# Side-chain variants of a minibinder for a transposase dimerisation domain

A protein surface that mixes tryptophans and aliphatic side chains with lysine and arginine poses a chemical problem: a partner must cover nonpolar groups without stranding charged ones away from water. The target here, a transposase Tn5 dimerisation domain-containing protein from Hyphomicrobiales, presents such a site to a helical minibinder of 67 residues. All structures, and all judgments of whether a substitution helps, hurts or leaves binding alone, come from computation rather than measurement.

Target sequence: MRWKIEVFHKILKSGCKAEDSKLRTAERLANLMAVFCILSWRVLWLTMLNRIAPDASPKLALTDTEIALLDRLISGASHRRCRPGTLAFYLTKLARLGGYLARAGDPPPGNVVIWRGLSRLTDIELSAEIAAAGNVGN

Starting binder: SPTPRENGRSFAALMVENMSGGEPAEIRAASEKMADHLRPDLTDYTDDDFAEFKAAALASVDARLAQ

Predicted structure:
Amino acid sequence: MRWKIEVFHKILKSGCKAEDSKLRTAERLANLMAVFCILSWRVLWLTMLNRIAPDASPKLALTDTEIALLDRLISGASHRRCRPGTLAFYLTKLARLGGYLARAGDPPPGNVVIWRGLSRLTDIELSAEIAAAGNVGN
Amino acid sequence: SPTPRENGRSFAALMVENMSGGEPAEIRAASEKMADHLRPDLTDYTDDDFAEFKAAALASVDARLAQ
Repeated sequence: MRWKIEVFHKILKSGCKAEDSKLRTAERLANLMAVFCILSWRVLWLTMLNRIAPDASPKLALTDTEIALLDRLISGASHRRCRPGTLAFYLTKLARLGGYLARAGDPPPGNVVIWRGLSRLTDIELSAEIAAAGNVGN
Repeated sequence: SPTPRENGRSFAALMVENMSGGEPAEIRAASEKMADHLRPDLTDYTDDDFAEFKAAALASVDARLAQ
């Protein structure tokens, strides 16, 4: 897919650019812009990993906190063919958080529902961190 | 233009950076699958160019995981 080449080529250029420490000010600005695009990169990365290694550990692409939150927020398997504990299983949970219905016969989740799910998961994680810090601070 | 070996090393850096939660063997296996997945998209590479790219990529993944 042409989209894969464009994303991968961008990753390769970013790797070459990271070796040039003389651009610290421009790098700081690029880092701020990249924060706004981090979810876009993660969506593409999750989708590509799921395509090549759907049975691999979700830890390749998701943090322990994200995995734990998905288990609490989305109970059960949406498809009986997703083996528990796999990347595909958790990507499906993530898509369901973003509005994927996971009905029998539905196509695989698209990038939009995965993006929405990841955005919501990030907001939930931040809210949980704020609540934990308030408990410590009280 | 970056050589196949240089591209392999850059590929490895991105694989390891983006799979930091995985076990070393899992990271290596996924990196190899990702490299193979990209073969049709590297239309300017000969088979020899791709072999150099992949060999450099996996050697760099192994070196980074040993650190």

Each mutant is made from and compared with the working design, the best binder up to that point. Substituted positions always belong to the binder.

## Helix 1 and the target's tryptophans

The first mutant changes N to E at position 18 in helix 1, where the asparagine rests against target W45 and hydrogen-bonds to it through the backbone. The substitution is predicted to boost binding and enters the working design. In a shifted pose, the glutamate still touches target W45, forms a salt bridge with target K4 and hydrogen-bonds to target W41, which binder L14 now also reaches. Glutamate probably fits because its methylene groups can lie along the rings while its carboxylate meets polar partners.

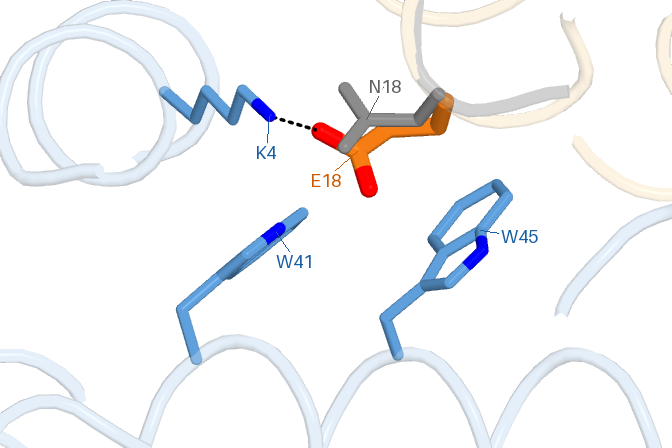
N to E at position 18 beside target K4, W41 and W45, shown in the new pose with the old side chain gray, the new one orange and target residues blue. These views use one predicted model apiece and draw its polar contacts as dashes; the description keeps to bonds found in a majority of the models.

The next mutant combines E to V at position 18, M to V at position 19 and D to L at position 41. Binder E18 engages target K4, W41 and W45, binder M19 lies against target W45 and L60, and binder D41 grazes target L12 and C16. Predicted binding is greatly diminished, and no reliable pose emerges. Short, branched valines may fail to reach the old partners, although the three effects cannot be separated.

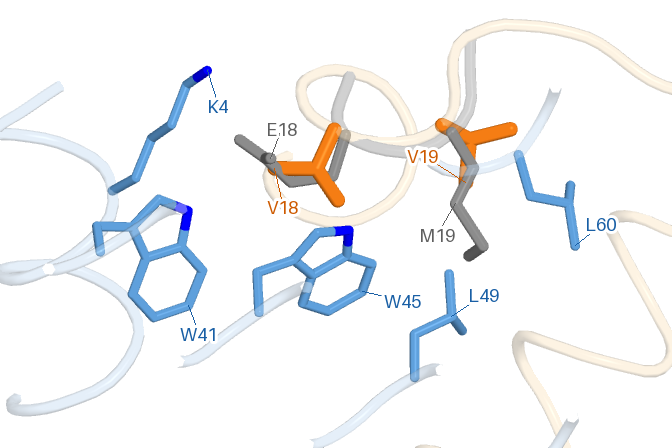
E to V at position 18 and M to V at position 19, overlaid on the earlier pose near target K4, W41, W45 and L60.

E to I at position 18 comes with H to V at position 37 and T to Q at position 43. Besides the partner of target K4, these replace a histidine touching target I52 and a threonine whose backbone bonds to that of target G15. The combination is expected to diminish binding sharply. The binder cannot be placed with confidence, plausibly in part because isoleucine cannot form the salt bridge.

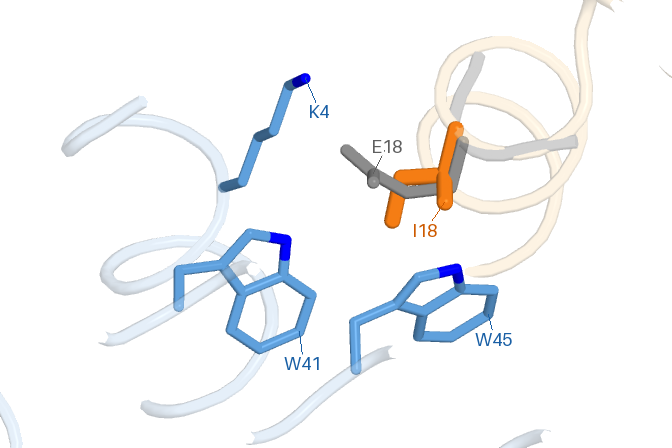
E to I at position 18, overlaid on the earlier pose beside target K4, W41 and W45.

A single substitution, E to W at position 18, replaces the side chain held among target K4, W41 and W45. It is predicted to diminish binding greatly. The pose shifts, the tryptophan settles against target F8, F36, W41 and W45, and binder L14 moves from target W41 to target I11. The added aromatic contact apparently cannot repay the lost polar bonds and the displacement of the helix.

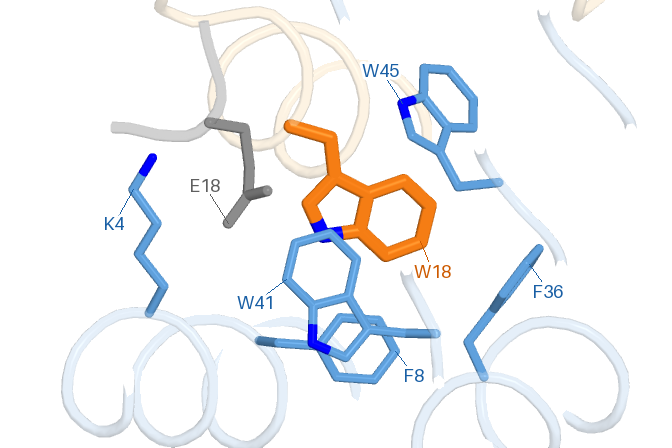
E to W at position 18 among target K4, F8, F36, W41 and W45.

## The helical face and the loop after helix 2

Another mutant carries N to L at position 7, I to M at position 27 and D to V at position 44. Binder N7 touches target I11 and hydrogen-bonds to target S14, while binder I27 skims target L60. Binder D44 lies along target G15, C16 and K17, with a backbone bond to the glycine. Computed binding diminishes steeply, leaving no dependable pose. Leucine cannot make a side-chain hydrogen bond and valine may distort the loop, so either could contribute.

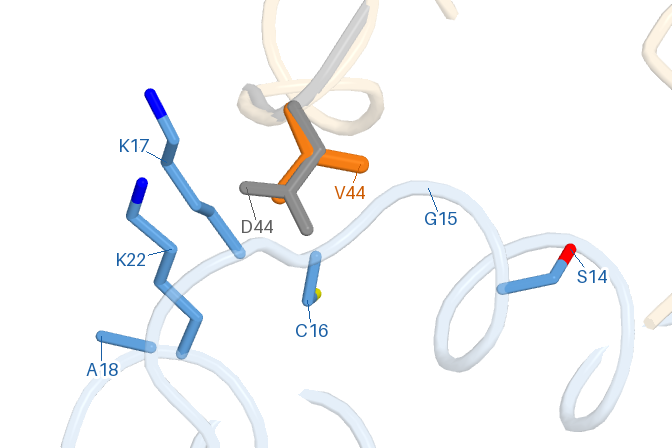
D to V at position 44, overlaid on the earlier pose near target S14, G15, C16 and K17.

E to N at position 18, M to A at position 19 and K to E at position 33 alter the partner of target K4, the methionine on target W45 and L60, and a lysine on target I52. Together they are predicted to diminish binding severely, and the binder's placement becomes uncertain. Asparagine is already the poorer choice at position 18, and alanine probably adds to the cost by uncovering nonpolar surface.

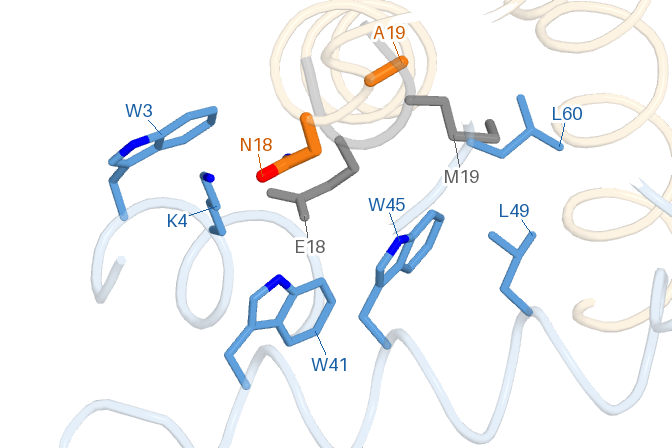
E to N at position 18 and M to A at position 19, overlaid on the earlier pose near target K4, W41, W45 and L60.

In the loop, T to P at position 43 replaces the residue whose backbone bonds to target G15. Predicted binding is essentially unchanged, and the working design keeps threonine. Proline gives up the hydrogen bond but rests against target C16 and S21, which may be a roughly even exchange.

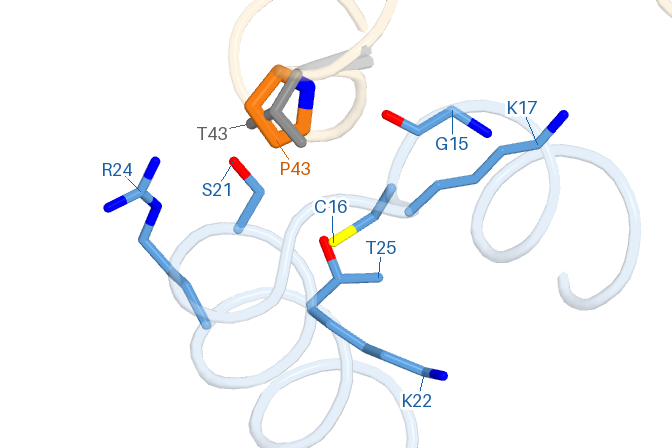
T to P at position 43 near target G15, C16 and S21.

The following mutant joins F to I at position 11, A to V at position 30 and L to M at position 42. Binder F11 and L42 both contact target I11, whereas binder A30 only brushes target L49, I52 and L60. This set is predicted to boost binding, and all three substitutions are carried forward. The valine sits against target A53 and L60, the isoleucine retains target I11, and the methionine touches that residue lightly. Binder E26 gains contact with target A56 as binder K33 leaves target I52. Better filling at position 30 is a plausible explanation, but it is not isolated here.

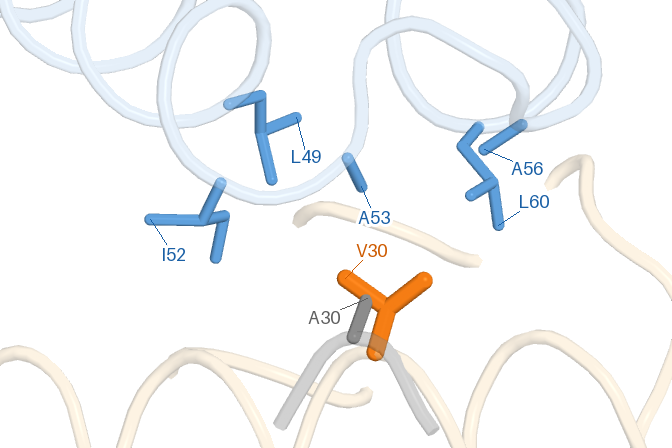
A to V at position 30 among target L49, I52, A53, A56 and L60.

## Contacts from target W45 to L60

M to E at position 15, G to L at position 21 and E to D at position 26 are made together. Binder M15 lies on target W45, and binder G21 just reaches target K59. Binder E26 contacts target A56 and L60 and hydrogen-bonds to the backbone of target S57. Binding is expected to be much diminished, and no trustworthy pose results. Possible causes include a new charge against the tryptophan, lost glycine flexibility and the shorter reach of aspartate.

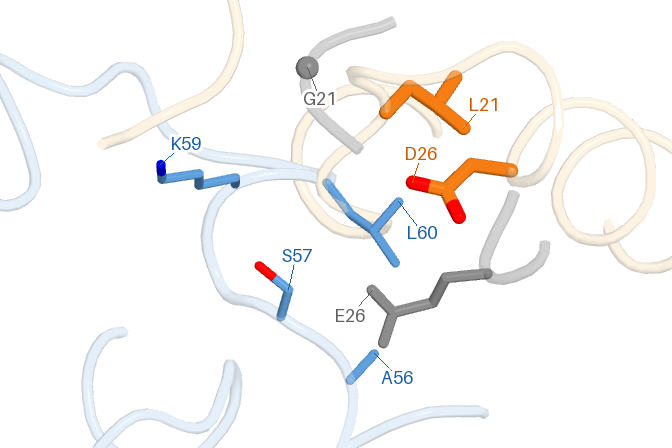
E to D at position 26 and G to L at position 21, overlaid on the earlier pose near target A56, S57, K59 and L60.

Next come L to M at position 14, M to I at position 34 and H to Y at position 37. The old leucine touches target W3, K4 and W41, the old methionine covers target W45, M48, L49 and I52, and the histidine meets target I52. The calculation predicts a boost in binding, so the working design takes all three. Binder M14 now lies among target F8, W41 and W45, binder I34 keeps its predecessor's partners, and binder Y37 adds target M48. Binder K33 also regains target I52. A flexible methionine may conform well to the aromatic cluster while tyrosine covers more nonpolar surface, though the credit belongs to the set.

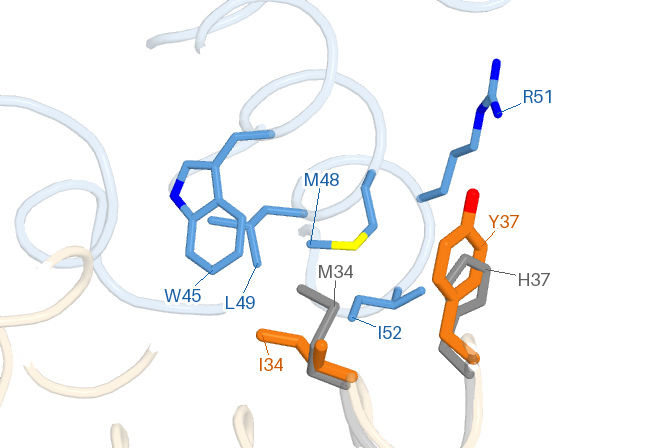
M to I at position 34 and H to Y at position 37 against target W45, M48, L49, R51 and I52.

E to K at position 17, M to R at position 19 and I to P at position 34 replace, respectively, contacts with target W3, with target W45 and L60, and with the nonpolar patch around target M48. Modelled binding is heavily diminished, with no well-defined pose. Proline probably disrupts helix 2, and arginine would bring charge to a hydrophobic contact.

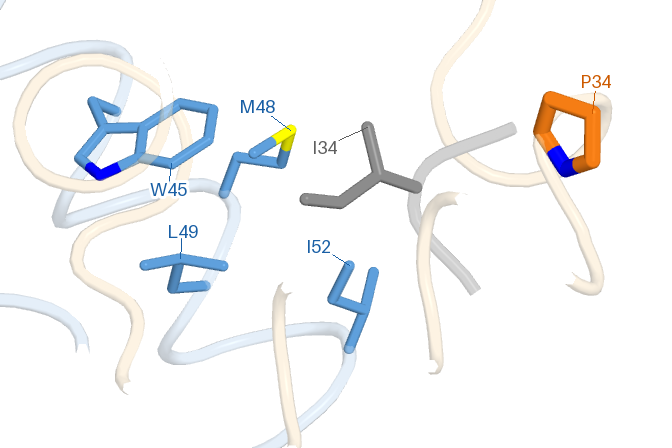
I to P at position 34, overlaid on the earlier pose beside target W45, M48, L49 and I52.

A further mutant has S to N at position 10, E to A at position 18 and E to D at position 26. The serine grazes target V7, and the two glutamates bond to target K4 and the backbone of target S57, respectively. These substitutions are predicted to diminish binding. In the shifted pose, the asparagine touches target M33, the alanine target W41 and W45, and the aspartate only target L60. Binder Y37 gains a hydrogen bond to target R51, while binder K33 loses target I52. Losing both glutamate bonds likely outweighs the new contacts.

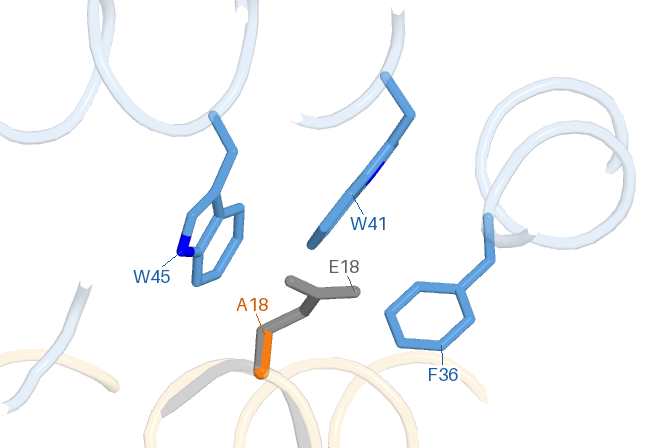
E to A at position 18, shown in the new pose beside target F36, W41 and W45.

V to S at position 30 changes only the residue seated against target A53 and L60. The predicted effect is greatly diminished binding. The pose moves, and serine makes only glancing contact with target I52, A53 and L60. This isolated substitution suggests that the spot needs nonpolar bulk, which a small hydroxyl-bearing side chain cannot supply.

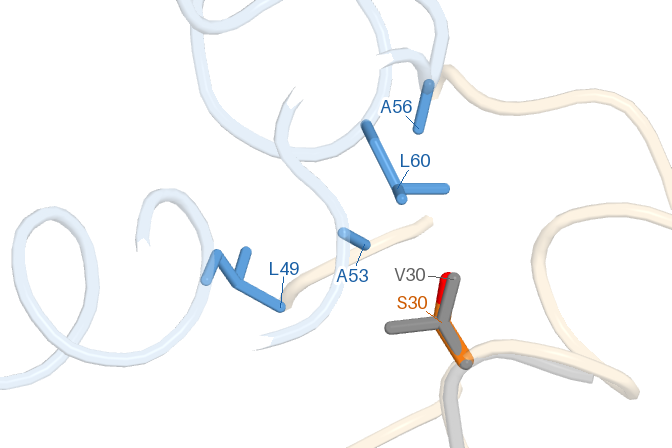
V to S at position 30 near target L49, A53, A56 and L60.

## Charged edges and the nonpolar center

E to D at position 18, Y to R at position 37 and L to A at position 38 affect contacts with target K4 and W45, target M48 and I52, and target F8, respectively. Computed binding diminishes by a wide margin. Aspartate preserves the salt bridge, but the pose shifts. The arginine touches target M48 close to the like charge of target R51, and the alanine meets target W3. Binder M14 loses target F8, and binder E26 no longer lies against target S57. Charge repulsion and poorer aromatic coverage may both contribute, and the salt bridge alone appears insufficient.

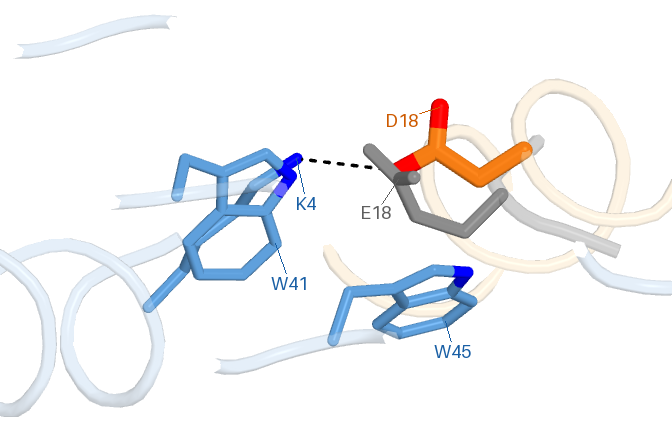
E to D at position 18 beside target K4, W41 and W45.

K to R at position 33 exchanges the basic residue lying on target I52. Binding is predicted to stay about the same, and lysine remains in the working design. Arginine keeps the contact and adds a hydrogen bond to the backbone of target I52, perhaps worth little because water can satisfy the same groups.

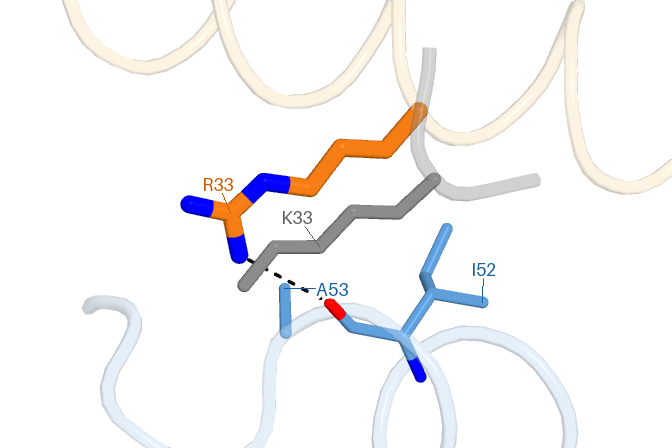
K to R at position 33 beside target I52 and A53.

M to F at position 19, V to A at position 30 and I to F at position 34 change three residues that between them cover target W45, M48, L49, I52, A53 and L60. The mutant is expected to diminish binding drastically and yields no convincing pose. Rigid rings may crowd the interface while alanine underfills it, suggesting that shape matters as well as hydrophobicity.

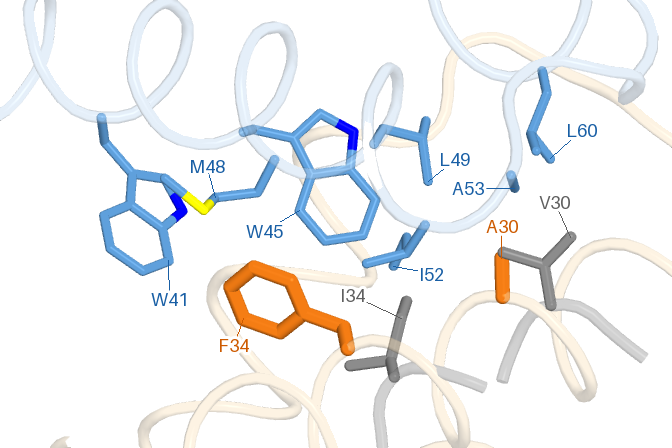
I to F at position 34 and V to A at position 30, overlaid on the earlier pose near target W45, M48, I52, A53 and L60.

P to Q at position 2, N to F at position 7 and E to S at position 26 form the next mutant. The proline has no steady partner, the asparagine touches target I11, and the glutamate spans target A56, S57 and L60. Predicted binding is diminished. With the pose shifted, the glutamine still lacks a partner, the phenylalanine meets target E6 and the serine reaches only target L60. The lost hydrogen bond to target S57 is one likely contributor.

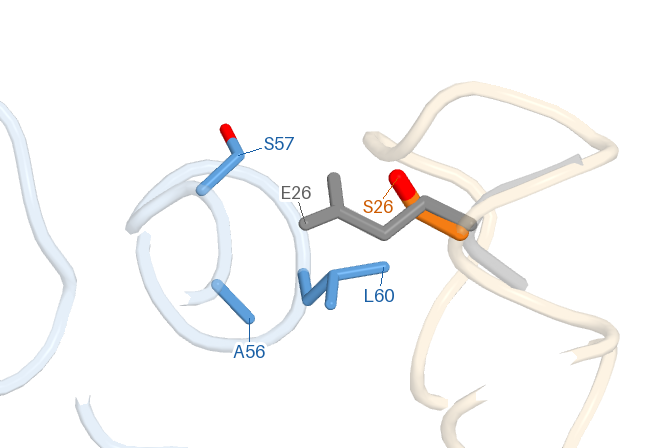
E to S at position 26 beside target A56, S57 and L60.

E to S at position 26 is then combined with V to M at position 30 and I to L at position 34. The old residues contact the target loop around S57, target A53 and L60, and the patch around target M48, respectively. This combination is predicted to diminish binding greatly. Serine retains only target L60, methionine adds target L49, and leucine keeps the isoleucine's partners. Binder Y37 bonds to target R51, but binder L38 loses target F8. The contacts do not fully explain so large an effect, though the longer methionine may unsettle helix 2.

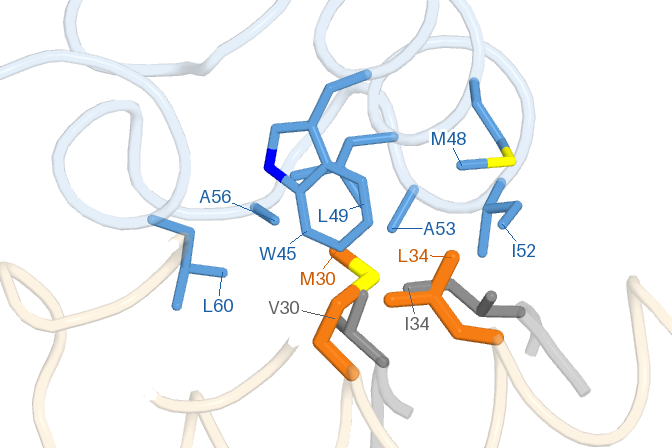
I to L at position 34 and V to M at position 30 among target W45, M48, L49, I52, A53 and L60.

E to F at position 18, E to H at position 26 and I to M at position 27 replace the partners of target K4 and S57 and a slight contact with target L60. Modelled binding is strongly diminished, and the pose is unresolved. Removing both glutamates probably deprives the binder of polar anchors on either side of the nonpolar patch.

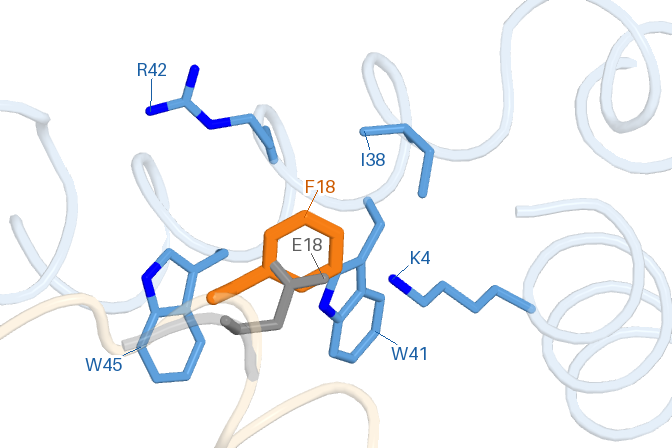
E to F at position 18, overlaid on the earlier pose near target K4, W41, R42 and W45.

## The assembled interface

The best design overall is predicted to bind far better than the start, with a confidently modelled interface. It carries F to I at position 11, L to M at position 14, N to E at position 18, A to V at position 30, M to I at position 34, H to Y at position 37 and L to M at position 42.

Final binder: SPTPRENGRSIAAMMVEEMSGGEPAEIRAVSEKIADYLRPDMTDYTDDDFAEFKAAALASVDARLAQ

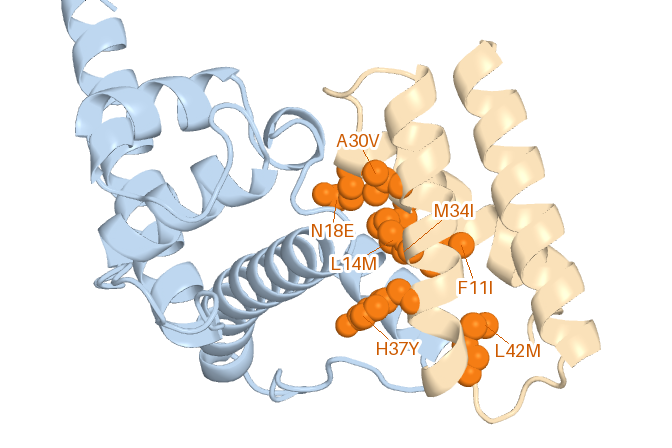
The whole final complex, with the target pale blue, the binder pale orange and side chains that differ from the start as orange spheres.

The predictions favor a closely fitted nonpolar center. On binder helix 1, flexible M14 and M19 cover target F8, W41, W45 and L60. On binder helix 2, compact V30 and I34 fit the surface from target W45 to L60, with binder Y37 over target M48 and I52 and binder L38 on target F8. Most of these preferences rest on combined substitutions, whereas those at positions 18 and 30 also have support from single ones.

At the edges, the predictions favor glutamate at position 18 to pair with target K4 and, less directly, at position 26 to reach the backbone of target S57. They tolerate arginine at position 33 and proline at position 43. They disfavor hydrophobic replacements at position 18, shorter residues at position 26 and serine at position 30. Combined mutants also argue against proline within helix 2, phenylalanine at positions 19 and 34, charges at positions 15 and 19, and a positive side chain at position 37 beside target R51.